A proline, its ring exposed on a strand, sits amid the site that this nanobody addresses on long-chain-fatty-acid–CoA ligase from Pteriomorphia. The target sequence may represent just one domain of the enzyme.

Target sequence: MLCTWKGENVSTTEVANIITTLPFIIDANVYGITVPGHDGRAGMASIILKDNEEMSVEKLNAIYNHLEQKLPKYARPIVLRFERKMRTTGTFKNQKGDLMKEGFDPNIVSDPMYYLSTEAKSYMPLDKESYHHMLQSKL

Starting nanobody sequence: QVQLVESGGGLVQPGGSLRLSCAASRSIANMVSVGWYRQAPGKERESVASHYHNGVTNYADSVKGRFTISRDNAKNTVYLQMNSLKPEDTAVYYCTTYSLDTYSRSWGQGTQVTVSS

Modelled complex:
């Protein structure tokens, strides 16, 4: 499926496929989000780690480097959300709708989230402090 | 829970220097980031300096070239060297870390820095 992110067409399936080539990731769901105070949509990914994998700074760095190598900047998800494993049939479409509605507000979403930080050259924790900064800055 | 204790604040004349320290109760080697925020009276808390796990640092525009963040993993301590201090640097300075072990940010109690003649 093609989506428009910041005026560019992006294949959410292609982005998801690239994310899932990482050896510690089992599944990825890529969708567009609206950022308050900004025009257009940006990319977000909901990711499930493989069983017995825990998040680490090395994994966050690896995701950043992988996406930097494989995707132009406009196609890289600006937010990552890490959900527990989910098994669904016939509800996948509704799950994307719910993910899009939930967005990336850390007051609403309790799952761990990380934002794309070019300053840090990595994905960094998205908490109330960084969320506030992100909304006031240029994406 | 990571406990953070700042020290090194105080009163200094404009143009002076201070070095802030932040002692952590656990290893900082696994922290995604360590950093310093500040809050002046009547203003929102703002980021001053950040030191990321991969060695990258970032500074607020207002302090670039004057402030240097560093850390000593062996001592579990984060430092902020503040040179060429100005009255507008007057604030409470807070040390902060984000730990993947707890999926949470921790804050120190803050240390007052006052730049005045």
């Amino acid at each position: 499926m093609l989506c428009t992110w910041k005026g560019e067409n992006v294949s959410t399936t292609e982005v998801a496929n690239i994310i899932t080539t990482l050896p510690f990731i089992i599944d990825a769901n890529v969708y567009g989000i609206t950022v308050p105070g900004h025009d257009g949509r940006a990319g977000m990914a909901s990711i499930i780690l493989k069983d017995n994998e825990e998040m680490s700074v090395e994994k966050l760095n690896a995701i950043y480097n992988h996406l930097e190598q494989k995707l132009p900047k406009y196609a890289r998800p600006i937010v990552l959300r890490f959900e527990r494993k989910m098994r669904t049939t016939g509800t996948f479409k509704n799950q994307k709708g719910d993910l899009m509605k939930e967005g990336f507000d850390p007051n609403i979403v309790s799952d761990p989230m990380y934002y794309l930080s070019t300053e840090a050259k990595s994905y960094m924790p998205l908490d109330k402090e960084s969320y506030h900064h992100m909304l006031q800055s240029k994406l | 829970q990571v406990q953070l204790v700042e020290s090194g604040g105080g009163l200094v004349q404009p143009g002076g220097s201070l070095r802030l320290s932040c002692a952590a109760s656990r290893s900082i080697a696994n922290m995604v980031s360590v950093g310093w925020y500040r809050q002046a009276p009547g203003k929102e808390r703002e980021s001053v300096a950040s030191h990321y796990h991969n060695g990258v640092t970032n500074y607020a525009d207002s302090v670039k070239g004057r402030f240097t963040i560093s850390r000593d993993n062996a001592k579990n301590t984060v430092y902020l060297q503040m040179n060429s201090l100005k009255p507008e640097d007057t604030a409470v300075y807070y040390c902060t870390t984000y730990s993947l072990d707890t999926y949470s940010r921790s804050w120190g109690q803050g240390t007052q820095v006052t730049v005045s003649s």

Residues are numbered sequentially along each chain, not by an antibody scheme. All structures and binding outcomes here come from computation, and none has been measured.

The proline is the target's Pro125, next to Met124. On one side lie the target's Val57 and the loop carrying Glu119 and Ala120, and on another its acidic Asp127 and Glu129. Each trial makes one substitution in the template, meaning the best design so far, and is judged against it.

## Trial 1: N58S

The binder's Asn58, in CDR2, rests against the target's Glu119. Shortening it to serine is expected to leave binding about the same. Ser58 still meets Glu119, which suggests that a smaller neutral, polar group can do the same job. The template stays as it is.

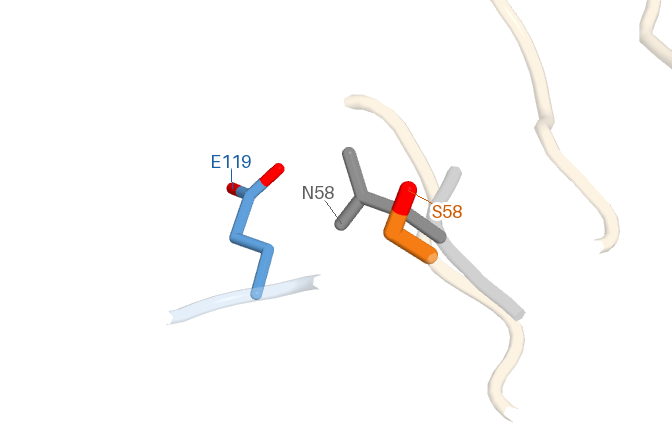
N58S beside the target's Glu119, with the old side chain in gray, the new one in orange and target residues in blue. Each close-up shows one of several predicted models, with close polar atoms joined by dashes; some don't hold up in repeat predictions, and the text doesn't count them.

## Trial 2: N58D

N58D gives the same neighbor of the target's Glu119 a negative charge with little change in shape. The substitution is computed to be strongly unfavorable and is dropped. No reliable model of the complex emerges, so the new contacts are unknown. Since neutral asparagine and serine both suit the position, repulsion between two carboxylates is the likely cause.

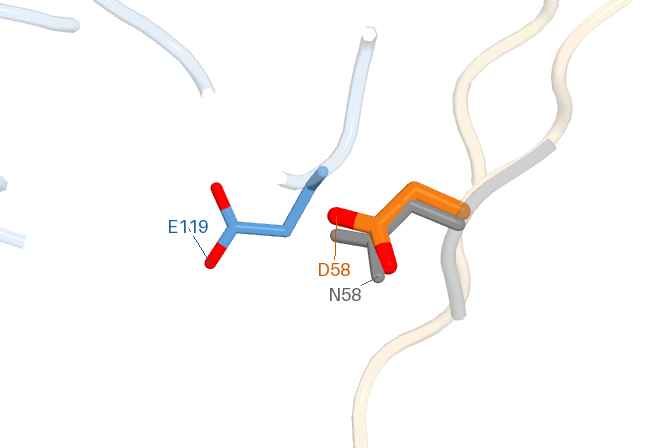
N58D and the target's Glu119.

## Trial 3: H53I

In CDR2, the binder's His53 lies against Val57 on a target helix. Replacing it with isoleucine is predicted to diminish binding, so histidine stays. The nanobody can no longer be placed with confidence. Isoleucine might seem a natural partner for valine, but it is branched close to the backbone and lacks a flat ring and polar atoms. Any of these differences could matter.

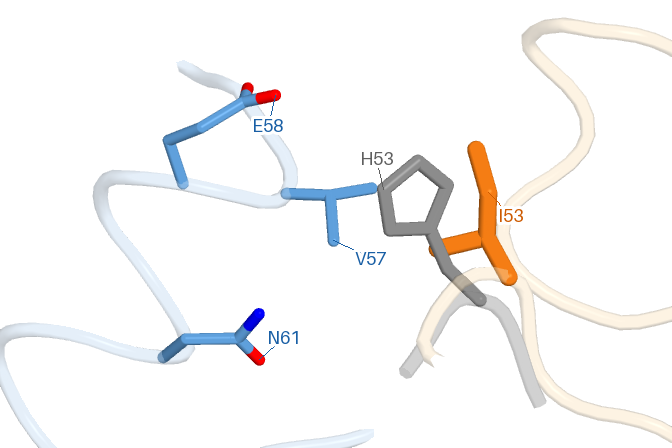
H53I with the target's Val57, Glu58 and Asn61.

## Trial 4: V32N

The binder's Val32, in CDR1, nestles among the target's Val57, Met124 and Pro125. An asparagine here is expected to reduce affinity sharply and is not kept. The binding arrangement becomes uncertain. Probably the amide must shed its water to enter this nonpolar patch and finds no hydrogen-bonding partner in return.

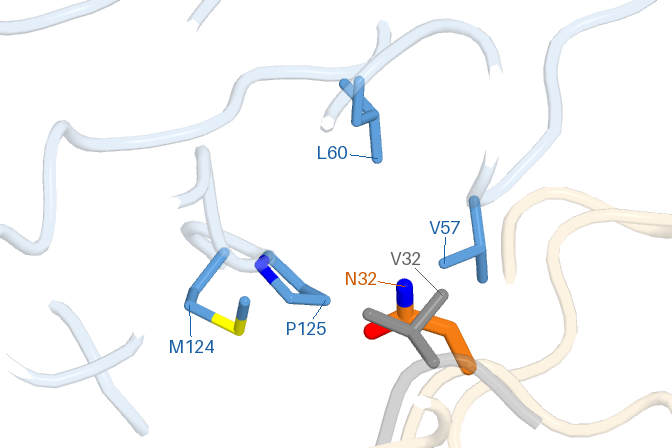
V32N among the target's Val57, Leu60, Met124 and Pro125.

## Trial 5: N54F

Asn54 in the binder's CDR2 forms a hydrogen bond to the backbone of the target's Ala120. Exchanging it for phenylalanine is expected to hurt, and the template is unchanged. The modelling yields no trustworthy complex. A phenyl side chain cannot supply that hydrogen bond, and its bulk may also crowd the target's loop.

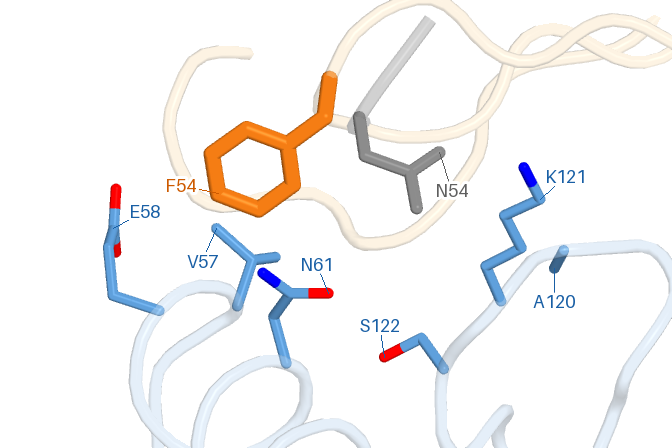
N54F near the target's Ala120, Lys121 and Ser122.

## Trial 6: L100Y

From CDR3, the binder's Leu100 reaches the target's Met55, Ser56, Val57 and Tyr114. L100Y is predicted to diminish binding greatly, so leucine remains. With tyrosine, the nanobody has no dependable position on the target. A plausible reading is that this mostly nonpolar recess fits a compact, branched side chain and cannot take a long, rigid ring.

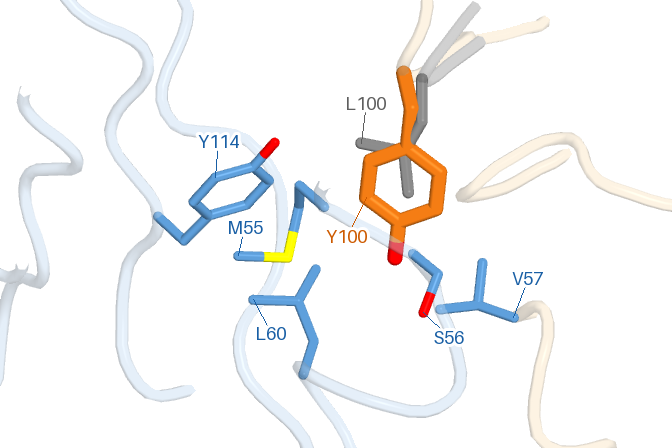
L100Y with the target's Met55, Ser56, Val57, Leu60 and Tyr114.

## Trial 7: Y98F

The binder's Tyr98, also in CDR3, leans on the target's Pro125, and Y98F removes only its hydroxyl. This is computed to be strongly favorable, and the variant becomes the template.

Phe98 keeps the contact with Pro125 and adds the target's Asp127. Further along CDR3, Leu100 now reaches the target's Leu60, while Tyr103 meets the target's Tyr114 and hydrogen-bonds to the backbone of Leu126. Aromatic faces pair well with proline rings. The hydroxyl may have been awkward to bury, so that removing it lets the whole loop settle closer.

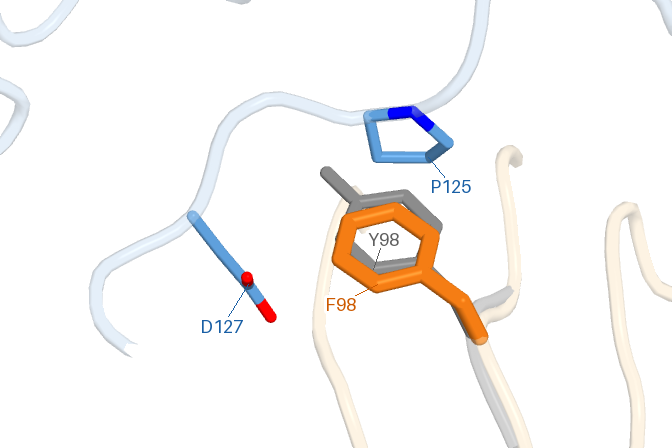
Y98F beside the target's Pro125 and Asp127.

## Trial 8: H53Y

H53Y puts a larger aromatic side chain in place of the binder's His53, whose partner is the target's Val57. The substitution is expected to enhance affinity and joins Y98F in the template.

Tyr53 retains Val57 and extends to the target's Asn61, Ser122 and Met124, with hydrogen bonds to Ser122 and the backbone of Asn61. It thus spans a helix and a strand. This mixed surface appears to suit a ring for its nonpolar part and a hydroxyl for its polar part, neither of which isoleucine offers.

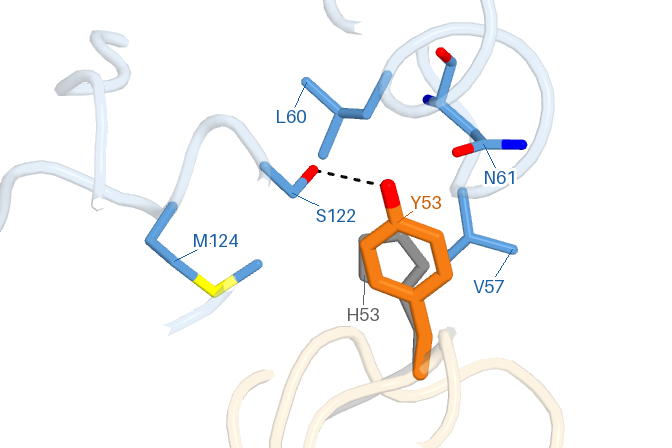
H53Y with the target's Val57, Asn61, Ser122 and Met124.

## Trial 9: F98Q

The binder's Phe98 touches the target's Pro125 and Asp127. Glutamine in its place is predicted to diminish binding, and phenylalanine is retained.

Gln98 holds on to Pro125 but not Asp127. The binder's Thr102 gains contact with Pro125, and the Leu100 backbone hydrogen-bonds to the target's Tyr114. However, Leu100 no longer presses against Tyr114, Tyr53 leaves the target's Met124, and Tyr103 leaves its Pro112. A flexible, polar side chain seems to support the surrounding interface less well than a phenyl ring.

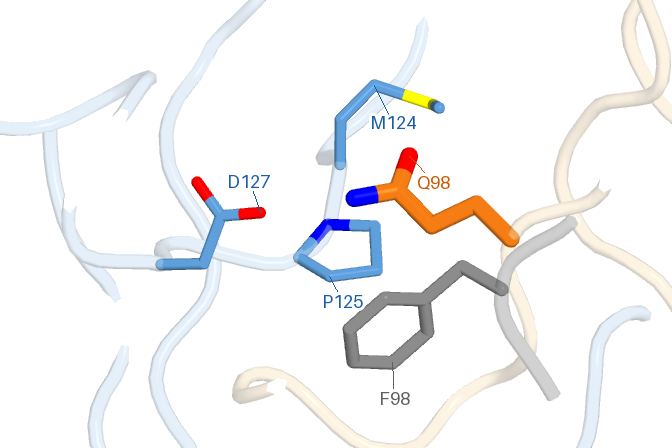
F98Q with the target's Met124, Pro125 and Asp127.

## Trial 10: L100F

In the current template, the binder's Leu100 contacts the target's Met55, Ser56, Val57, Leu60 and Tyr114. Phenylalanine here is expected to hurt severely and is set aside. As with tyrosine, the predicted complex is too uncertain to interpret. Because phenylalanine has no hydroxyl, the shared difficulty is probably the size and shape of the ring.

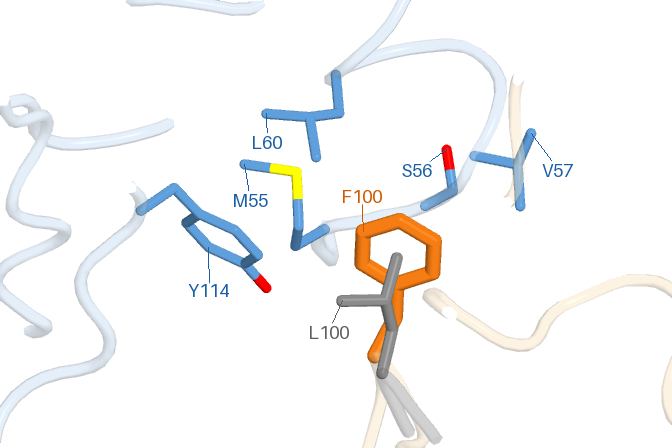
L100F with the target's Met55, Ser56, Val57, Leu60 and Tyr114.

## Trial 11: S33F

Ser33, in the binder's CDR1, has no consistent contact with the target. S33F is predicted to boost binding and is carried forward alongside H53Y and Y98F.

Phe33 reaches the target's Pro125, joining Val32 and Phe98 around the proline. The binder's Arg105 also gains contact with the target's Glu129. The ring likely covers nonpolar surface that serine is too short to reach.

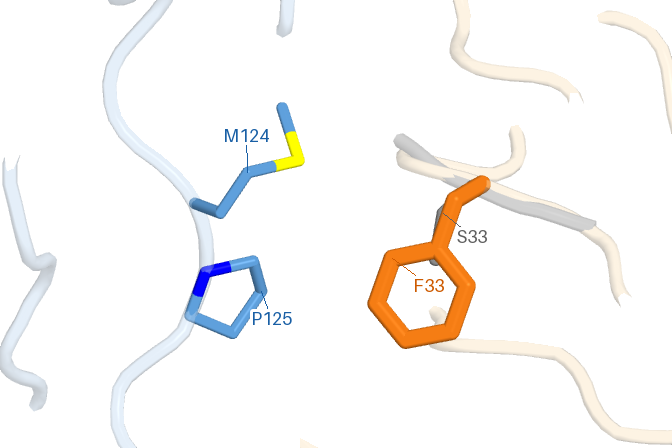
S33F near the target's Met124 and Pro125.

## Trial 12: V56M

The binder's Val56, in CDR2, sits against the target's Ala120. Lengthening it to methionine is computed to be roughly neutral, so the template keeps valine.

Met56 touches both Ala120 and Lys121 of the target. Meanwhile, hydrogen bonds present in the template disappear: from the binder's Asn54 to the Lys121 backbone, and from its Asn58 to Glu119. The added contact and the lost bonds may simply cancel.

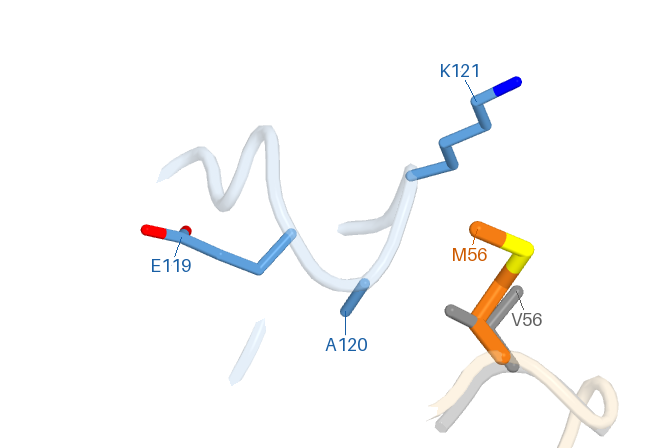
V56M with the target's Glu119, Ala120 and Lys121.

## Trial 13: R105K

Arg105, in the binder's CDR3, makes a salt bridge with the target's Asp127 and lies along Glu129. Lysine preserves the positive charge. The substitution is expected to reduce affinity and is not adopted.

Lys105 pairs with Glu129 instead of Asp127, and the binder's framework residues Arg45 and Tyr37 lose their respective salt bridge and contact with Glu129. Phe33 also comes away from the target's Pro125. New hydrogen bonds, from the binder's Asn30 to the target's Val57 backbone and from its Tyr52 to Glu119, apparently do not compensate. Arginine's longer reach may be what gives each acidic residue its own partner.

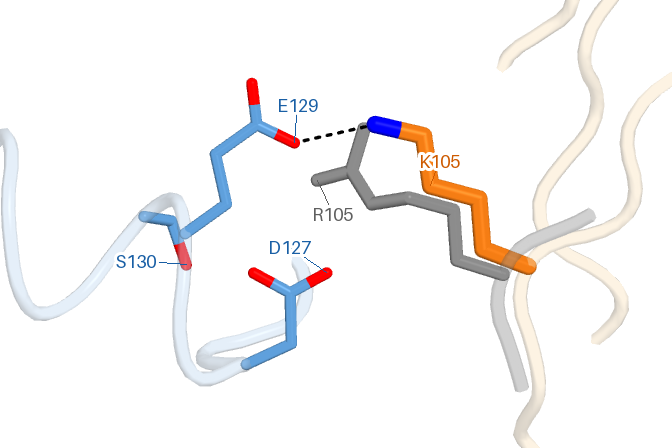
R105K with the target's Asp127, Glu129 and Ser130.

## Trial 14: F98L

F98L replaces the binder's ring against the target's Pro125 and Asp127 with a branched aliphatic group. The result is computed to be highly unfavorable, leaving Phe98 in place.

Leu98 touches only Pro125. The binder's Tyr103 gains contact with that proline, and its Asn58 hydrogen-bonds to the target's Glu119 backbone. However, Phe33 loses Pro125, and both Tyr37 and Arg45 lose Glu129. Together with the tyrosine and glutamine variants, this suggests that the position needs a flat, nonpolar ring and that hydrophobicity alone is not enough.

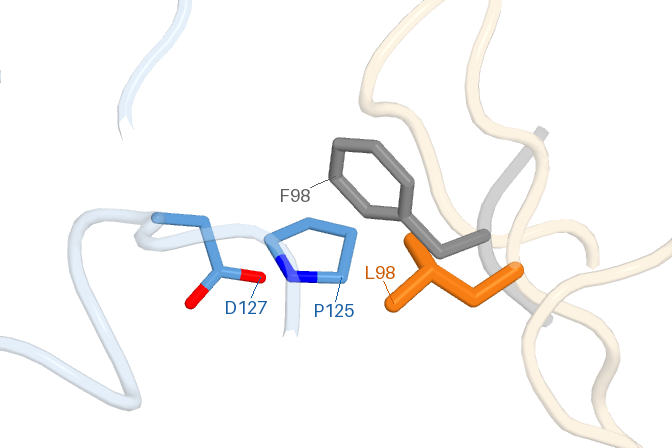
F98L beside the target's Pro125 and Asp127.

## Trial 15: Y53M

The binder's Tyr53 contacts the target's Val57, Asn61, Ser122 and Met124, hydrogen-bonding to Ser122 and the Asn61 backbone. Switching to methionine is expected to hurt, so tyrosine stays.

Met53 retains only Val57. Elsewhere, the binder's Phe33 parts from Pro125, its Val56 parts from Ala120, and its Asn54 loses the hydrogen bond to the Lys121 backbone. Like isoleucine, methionine lacks a ring and a hydrogen-bond donor, which may leave CDR2 less well anchored.

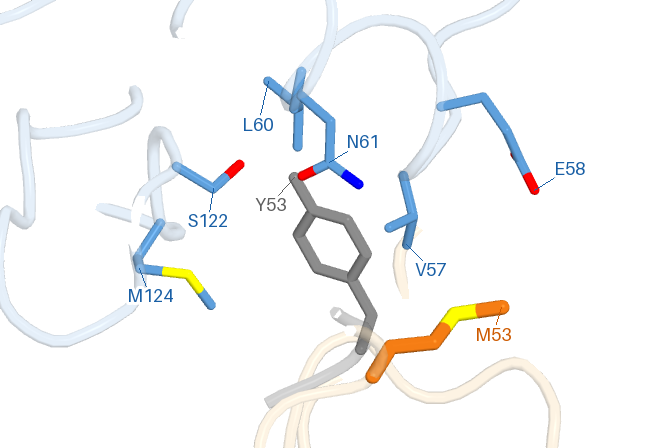
Y53M with the target's Val57, Asn61, Ser122 and Met124.

## The resulting design

The best design overall carries S33F, H53Y and Y98F. Its interface is modelled with confidence, and it is predicted to bind far better than the starting nanobody.

Final nanobody sequence: QVQLVESGGGLVQPGGSLRLSCAASRSIANMVFVGWYRQAPGKERESVASHYYNGVTNYADSVKGRFTISRDNAKNTVYLQMNSLKPEDTAVYYCTTFSLDTYSRSWGQGTQVTVSS

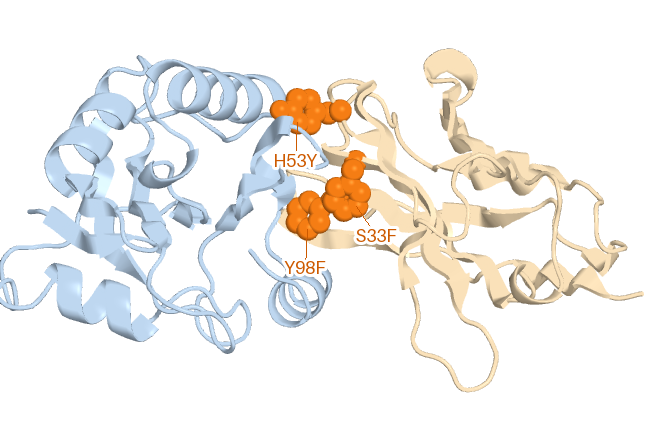
The whole final complex, with the target in pale blue, the binder in pale orange and the side chains that differ from the start as orange spheres.

## What this target wants

The predictions favor nonpolar cover around the target's Pro125 and Met124, supplied by the binder's Val32, Phe33 and Phe98. At binder position 98, phenylalanine is preferred to tyrosine, glutamine and leucine. Position 53 favors tyrosine, which can both lie against the target's Val57 and hydrogen-bond to Asn61 and Ser122. Position 100 favors leucine in the recess by the target's Met55 and Tyr114.

At the polar edges, the models favor the binder's Asn54 against the target backbone, Arg105 paired with Asp127, and Arg45 paired with Glu129. There is some latitude at binder positions 56 and 58, where methionine and serine, respectively, make little predicted difference.

The predictions argue against a negative charge at binder position 58, a polar amide at 32, aromatic rings at 54 or 100, aliphatic replacements at 53 or 98, and lysine in place of Arg105.